Engineer: The target is a Microbacteriaceae glycerophosphoryl diester phosphodiesterase, possibly just one domain: MRYFEPTPPRILAHRGLALEAPENTLAAFRAAFDIGVTHMETDAHVTKDGVAVLWHDPTLERWDGSKTRIASLTLGELHQRTRDGHQMVTVSEALEALPDAFFNIDVKDPAATDAVCDGVQWVEAEERVLLTSFSEATCRRLRARLPLAAHGASARRVAAAVWAILRGNERKLDLALGDCDVVQVPPRMARVDLVTRKRLAAYKRHVDEVHVWTINDPGEMMQLLDMGVDGIVTDRADRAMSLLSDFRG

The starting nanobody, numbered sequentially, is: QVQLQESGGGLVQAGGSLRLSCAASGNISLILLMGWYRQAPGKERELVASIDFFGNTNYADSVKGRFTISRDNAKNTVYLQMNSLKPEDTAVYYCAADLLDLDPDDIGDNDGFNYWGQGTQVTVSS

Predicted complex (target, then binder):
């Protein structure tokens, strides 16, 4: 699967590298690419006229200060709302502007599912994306629409996988993760460590890669890499790339 | 065949406490999310508190600091400890859950609460 090139471990730039440019902009994605990060992590919503755009929140509050919902605007109207001279980008625009990059796209709203798939297909970028959602219904539709893409695990599947591991039930673990290419988890949820050497080995019997998010502390990055984590999602791709150079060397 | 059974409601004076319980029974593999909703007369049903499989909690702003949700995974039971009760807390409280069944071999695709209890009345007198 082309999405898993180059060889792990890999860095996923959380909304790009937003040290100088706003998150989820072409400039932020290009900044990450320019320091050697080939994988970008982002989120998607859909405009009123059915275009998938890259942004985390359903509203523009963190973009331009308004409480306006993305879904209430056409793409044309949305493009009139800039942030520090940047336009919000579409799925297709990002994939086209960075043809050598890979994108991990979290579909936040079920209504955006088809728009994301359409945007990926329009630029023939199915093999350059990982598609995921907290919603299992959304994940199933993504897999059905774009079977050549990489696919993540819904929240339901992660919970089922952890339960199966705690019970020692390999059959149920396979049922939970067998349709997924990647498990993407925080290192802990409340009082449960989701990533230990034992649990990592268990996930990897059923998926290609395990990614951990969102890790910005270099000490924590090193611990996770030593453990054998395949990918780190970070706001600080600059720190991670420096650390990864030392780890591989 | 899956049932949610609430208990612990009743009449209490303002400033008092109640503890609600909700036990899930039937053919259950995993409880992904459990929570409490409430509905006062003439109002929409609103989320009060929820707790997921990993123990992460979420609370309505109106109850933060006064209510505590917890769960016992061994008993498939969720609890709502309600302290410093106010007359505004008067409502029917409904238990809700997002559950996985044991068989078939299907993770399911429902997002959110797919099972509901019958409700229990909480009345807070002044």
């Amino acid at each position: 699967m082309r999405y898993f090139e180059p060889t792990p471990p890999r860095i996923l730039a959380h909304r790009g590298l937003a040290l100088e440019a706003p998150e989820n902009t072409l400039a932020a994605f290009r900044a990450a690419f320019d320091i050697g990060v080939t994988h970008m992590e982002t989120d998607a919503h859909v405009t009123k006229d059915g275009v998938a755009v890259l942004w985390h929140d359903p509203t523009l509050e963190r973009w331009d200060g308004s409480k306006t919902r993305i879904a209430s605007l056409t793409l044309g109207e949305l493009h009139q709302r800039t942030r520090d001279g940047h336009q919000m980008v579409t799925v297709s625009e990002a994939l086209e502007a960075l043809p050598d990059a890979f994108f991990n796209i979290d579909v936040k709203d079920p209504a955006a599912t088809d728009a994301v798939c359409d945007g990926v297909q329009w630029v023939e970028a199915e093999e350059r994306v990982l598609l995921t959602s907290f919603s299992e219904a959304t994940c199933r539709r993504l897999r059905a629409r774009l079977p050549l893409a990489a696919h993540g695990a819904s929240a339901r599947r992660v919970a089922a996988a952890v339960w199966a591991i705690l019970r020692g039930n390999e059959r149920k673990l396979d049922l939970a993760l067998g349709d997924c290419d990647v498990v993407q988890v925080p290192p802990r949820m409340a009082r449960v460590d989701l990533v230990t050497r034992k649990r990592l080995a268990a996930y990897k019997r059923h998926v290609d890669e395990v990614h951990v998010w969102t890790i910005n502390d270099p000490g924590e990055m090193m611990q996770l890499l030593d453990m054998g984590v395949d990918g780190i999602v970070t706001d600080r791709a600059d720190r991670a790339m420096s650390l990864l150079s030392d780890f591989r060397g | 065949q899956v049932q949610l059974q609430e208990s612990g409601g009743g009449l209490v004076q303002a400033g008092g406490s109640l503890r609600l319980s909700c036990a899930a029974s039937g053919n259950i593999s995993l409880i992904l999310l459990m929570g409490w909703y409430r509905q006062a007369p003439g109002k929409e049903r609103e989320l009060v508190a929820s707790i997921d499989f990993f123990g992460n909690t979420n609370y309505a702003d109106s109850v933060k600091g006064r209510f505590t949700i917890s769960r016992d995974n061994a008993k498939n039971t969720v609890y709502l400890q309600m302290n410093s009760l106010k007359p505004e807390d008067t409502a029917v409280y409904y238990c809700a859950a997002d559950l996985l069944d044991l068989d078939p071999d299907d993770i399911g695709d429902n997002d959110g609460f797919n099972y509901w209890g019958q409700g229990t009345q909480v009345t807070v007198s002044s």

How does it sit?

Analyst: Its CDR1 and CDR2 lay hydrophobic side chains against the target helix around Ala159, while an acidic CDR3 pairs with target Arg140, Arg156 and Arg171. Every structure and outcome here is computed, not measured.

Engineer: The first step makes binder changes F53M and L100I. Phe53 packs against target Ala159 and Val162, Leu100 against Arg156 and Ala160.

Analyst: The calculation disfavors the pair. No reliable pose emerges, so staying hydrophobic is apparently not enough.

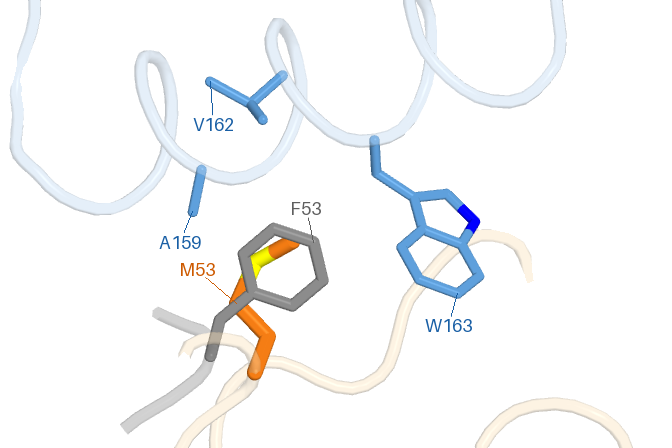
F53M near target Ala159, Val162 and Trp163, with the old side chain gray, the new orange and target residues blue. Only one of the repeated predictions is pictured each time, with dashes for its possible hydrogen bonds; only those that persist from model to model count as bonds in the text.

Engineer: What about F54E, D98E and D105N? Phe54 contacts target Val158 and Met189; the aspartates form salt bridges with Arg156 and Arg171, respectively.

Analyst: The modelled interface deteriorates, and placement becomes uncertain. Burying glutamate in a nonpolar patch could be costly.

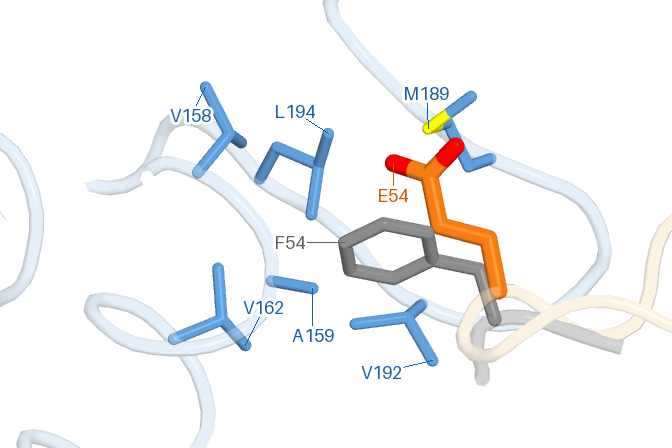
F54E overlaid on the earlier pose, near target Val158 and Met189.

Engineer: And F54S with D109N? Asp109 lies against target Glu136, Ala137 and Arg140.

Analyst: Also disfavored, without a dependable pose. Serine may leave Phe54's space unfilled, while asparagine removes a charge near Arg140.

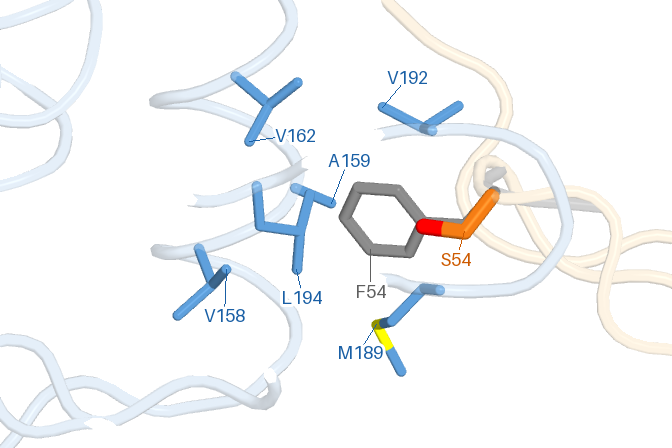
F54S overlaid on the earlier pose, near target Val158 and Met189.

Engineer: Next come S29I and G108K. Ser29 grazes target Trp163; Gly108 brushes Glu136, Arg140 and Arg156.

Analyst: The calculation favors the starting design. The variant's position is unresolved; lysine might crowd or repel those arginines.

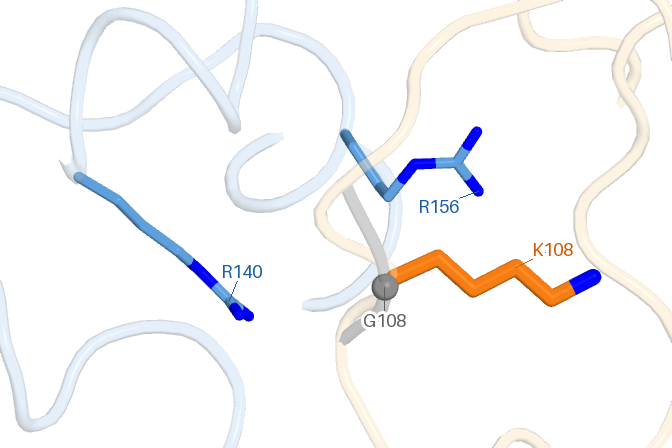
G108K beside target Arg140 and Arg156.

Engineer: L30W, F53L and N110Y? Leu30 and Phe53 both touch target Ala159, and Asn110 has a backbone hydrogen bond with Arg156.

Analyst: The modelled interface deteriorates, leaving no trustworthy pose. The added bulk may not fit, though no change is isolated.

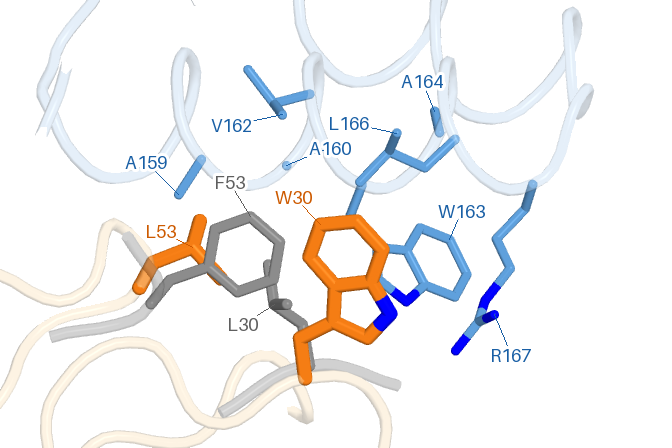
L30W and F53L overlaid on the earlier pose, near target Ala159, Val162 and Trp163.

Engineer: Within CDR3, consider I107Y, D109L and D111T. Ile107 packs against target Arg156, Leu175 and Ala176, Asp109 meets Arg140, and Asp111 hydrogen-bonds to Ser135.

Analyst: These are disfavored, with no clear docking. Removing two acids beside an arginine-rich surface plausibly hurts.

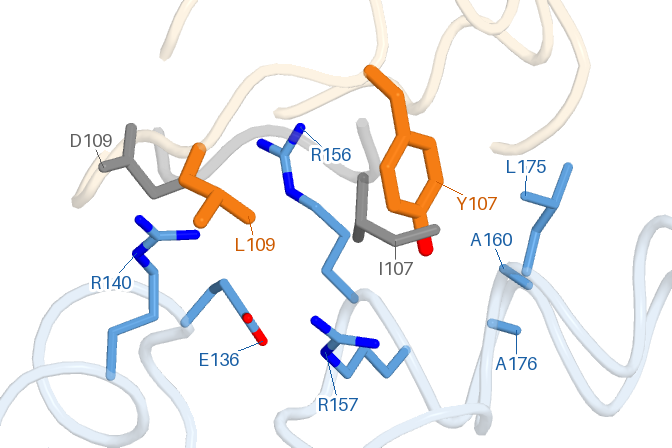
I107Y and D109L among target Arg140, Arg156, Leu175 and Ala176.

Engineer: How about F53Y, N56G and L99Q? Only Phe53 steadily touches the target, at Ala159 and Val162.

Analyst: The calculation disfavors them and cannot settle on a pose. The contacts don't reveal why.

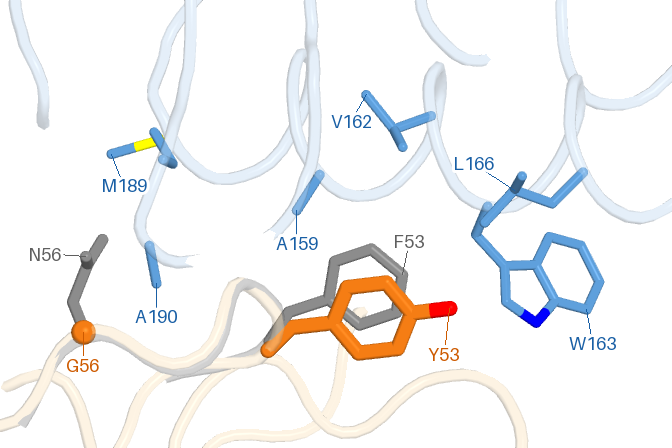
F53Y and N56G overlaid on the earlier pose, near target Ala159, Val162 and Met189.

Engineer: Then L30Y, F54Q and I107D, where the old residues touch target Ala159, Met189 and Leu175, respectively?

Analyst: The modelled interface deteriorates. No pose is convincing, perhaps because all these nonpolar contacts receive more polar side chains.

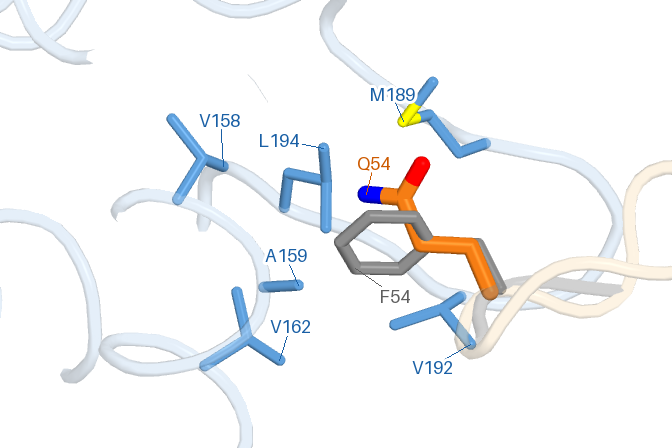
F54Q overlaid on the earlier pose, near target Val158 and Met189.

Engineer: F54H and D98N alter the residues meeting target Val158 and Met189, and Arg156, respectively.

Analyst: That pair is disfavored, with placement again uncertain. Every polar replacement for Phe54 has fared poorly, suggesting a need for hydrophobic bulk, although each had accompanying changes.

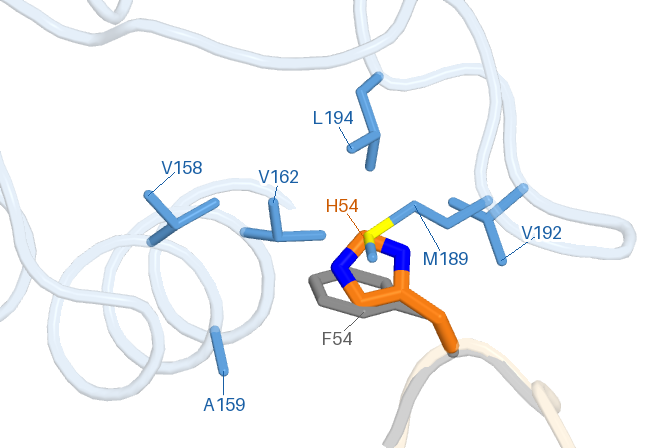
F54H overlaid on the earlier pose, near target Val158 and Met189.

Engineer: L32E and N56Y? Leu32 rests against target Arg156; Asn56 has no steady partner.

Analyst: The modelled interface deteriorates, and no firm pose appears. Glutamate could pair with arginine, but leucine may better suit its nonpolar stem.

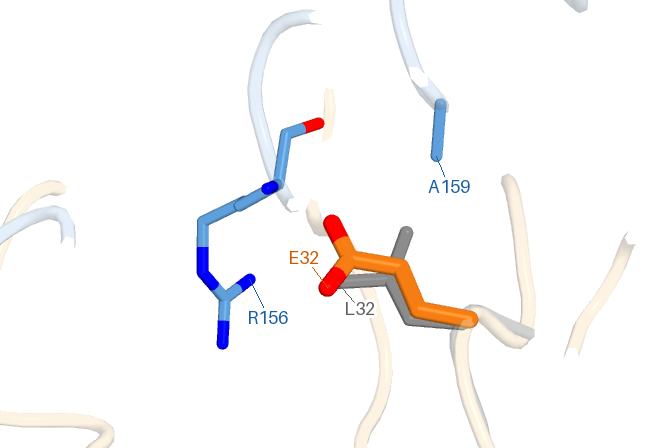
L32E overlaid on the earlier pose, near target Arg156 and Ala159.

Engineer: Now L30I and P104S. Leu30 touches target Ala159, while Pro104 makes no consistent contact.

Analyst: The modelled interface improves greatly, making this the current lead. Ile30 packs against target Trp163, and Ser104 gains a backbone hydrogen bond with Lys172. Elsewhere, binder Asp52 meets target Phe134 and Asp61 pairs with Lys67, though Asn110 loses its bond to Arg156. Isoleucine's branching may suit the helix, and replacing proline may let CDR3 settle; either could account for the gain.

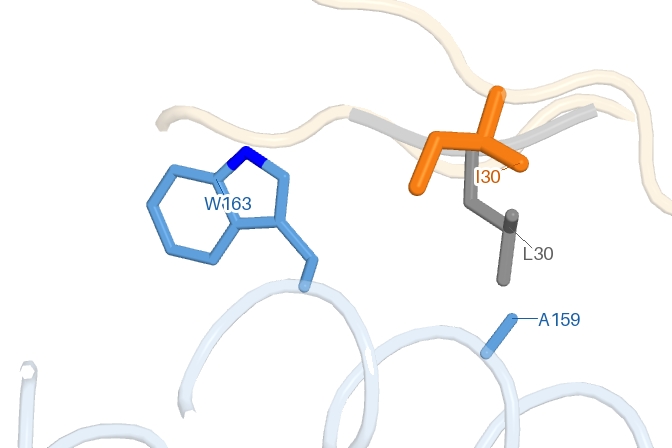
L30I near target Ala159 and Trp163, with the old binder overlaid on the new pose.

Engineer: On that lead, what about F53H, L99I and D109L? Phe53 now contacts target Ala159 and Met189, Leu99 skims Arg156, and Asp109 forms a salt bridge with Arg140.

Analyst: They are strongly disfavored, with no reliable pose. Leucine cannot make that salt bridge, a possible factor both times D109L appears.

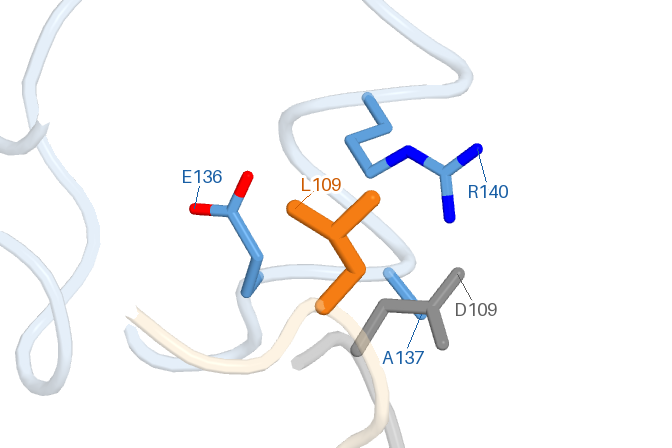
D109L beside target Glu136, Ala137 and Arg140.

Engineer: And F53Y with L99Q, starting from those same contacts?

Analyst: The modelled interface deteriorates sharply. Tyr53 has no steady contact, and Gln99 still only skims target Arg156. Binder Phe54 trades target Trp213 for Met189, and the Phe134 and Lys67 contacts disappear. The loops may have shifted, but which change is responsible is unclear.

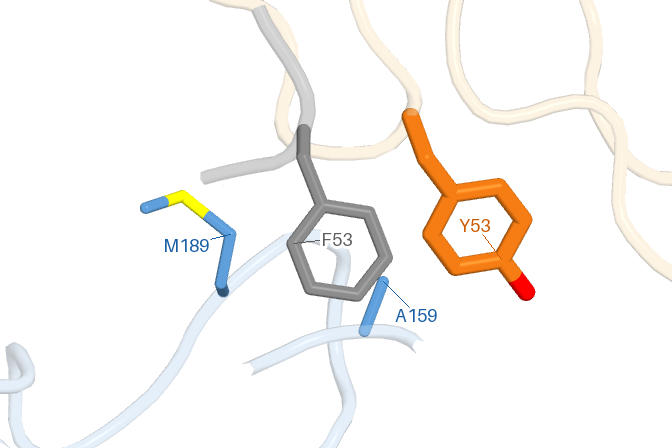
F53Y near target Ala159 and Met189.

Engineer: Take D52G, F53Y and D98L. Asp52 touches target Phe134, Phe53 touches Ala159 and Met189, and Asp98 pairs with Arg156.

Analyst: The calculation strongly favors this set, which becomes the current lead. Gly52 has no steady partner, Tyr53 keeps both contacts, and Leu98 only grazes Arg156, so that salt bridge is dispensable here. Binder Leu32 gains target Ala155 and Phe54 gains Ala159 and Met189, while Leu100 loses Ala159 and Ala160. Removing two aspartates may permit closer hydrophobic packing. Tyr53's earlier setbacks could reflect its companions, including L99Q both times.

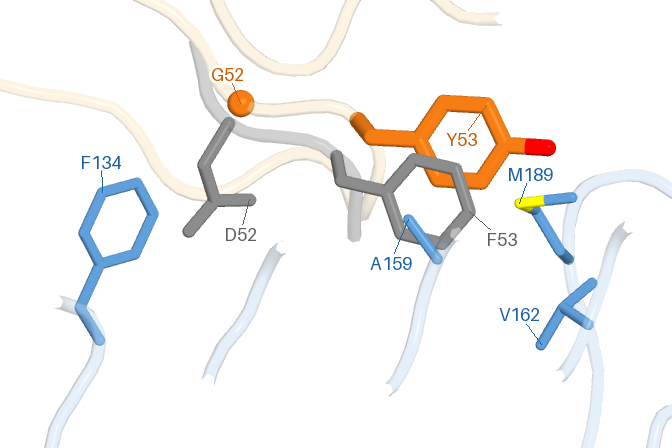
F53Y and D52G near target Phe134, Ala159, Val162 and Met189.

Engineer: What of I30L, L98V and D105Y? Ile30 contacts target Ala159 and Trp163, Leu98 grazes Arg156, and Asp105 pairs with Arg171 and Lys172 while touching Leu175.

Analyst: The modelled interface deteriorates greatly. Leu30 keeps the same partners and Val98 has no steady one. Tyr105 packs against and hydrogen-bonds to Arg171, but both salt bridges vanish, a plausible cause. Binder Leu32 also loses target Ala155, and Phe54 loses Pro186.

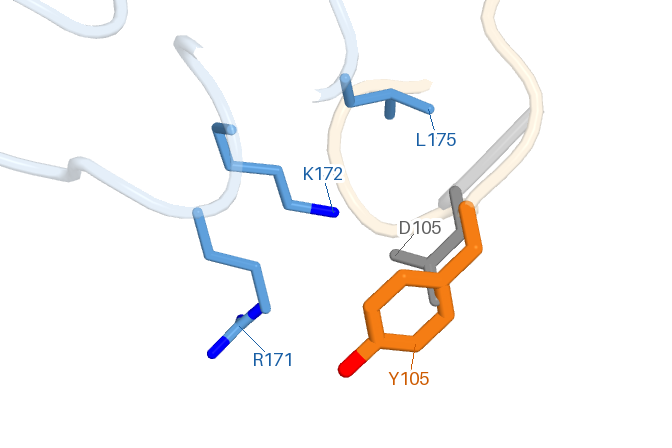
D105Y beside target Arg171, Lys172 and Leu175.

Engineer: Which design is best overall?

Analyst: The one carrying L30I, D52G, F53Y, D98L and P104S, strongly favored over the start and with a confidently modelled interface: QVQLQESGGGLVQAGGSLRLSCAASGNISIILLMGWYRQAPGKERELVASIGYFGNTNYADSVKGRFTISRDNAKNTVYLQMNSLKPEDTAVYYCAALLLDLDSDDIGDNDGFNYWGQGTQVTVSS

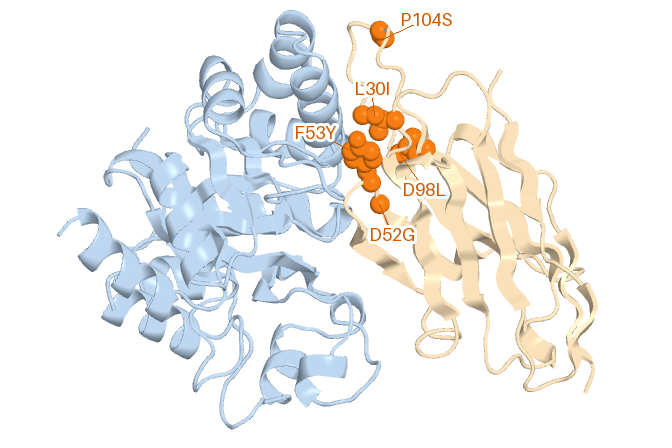
The final complex, with the target pale blue, the binder pale orange and side chains differing from the start as orange spheres.

Engineer: So what does this target want?

Analyst: The predictions favor hydrophobic packing beside an acidic CDR3. Binder Ile30 and Leu102 cover target Trp163, Leu32 meets Phe134, Ala155 and Arg156, and aromatic Tyr53 and Phe54 cover Ala159 and Met189.

In CDR3, they favor aspartate at 105 for target Arg171 and Lys172, at 109 for Arg140, and at 111 for Ser135 and Arg156. Backbone hydrogen bonds tie binder Leu102 and Ser104 to target Lys172, and Ile107, Gly108 and Asn110 to Arg156.

They argue against polar residues at binder position 54, large aromatics at 30, lysine at 108, glutamine at 99 and losing the charge at 105 or 109, while the acids at 52 and 98 appear expendable. Because every step combines changes, each preference for a single position remains an inference.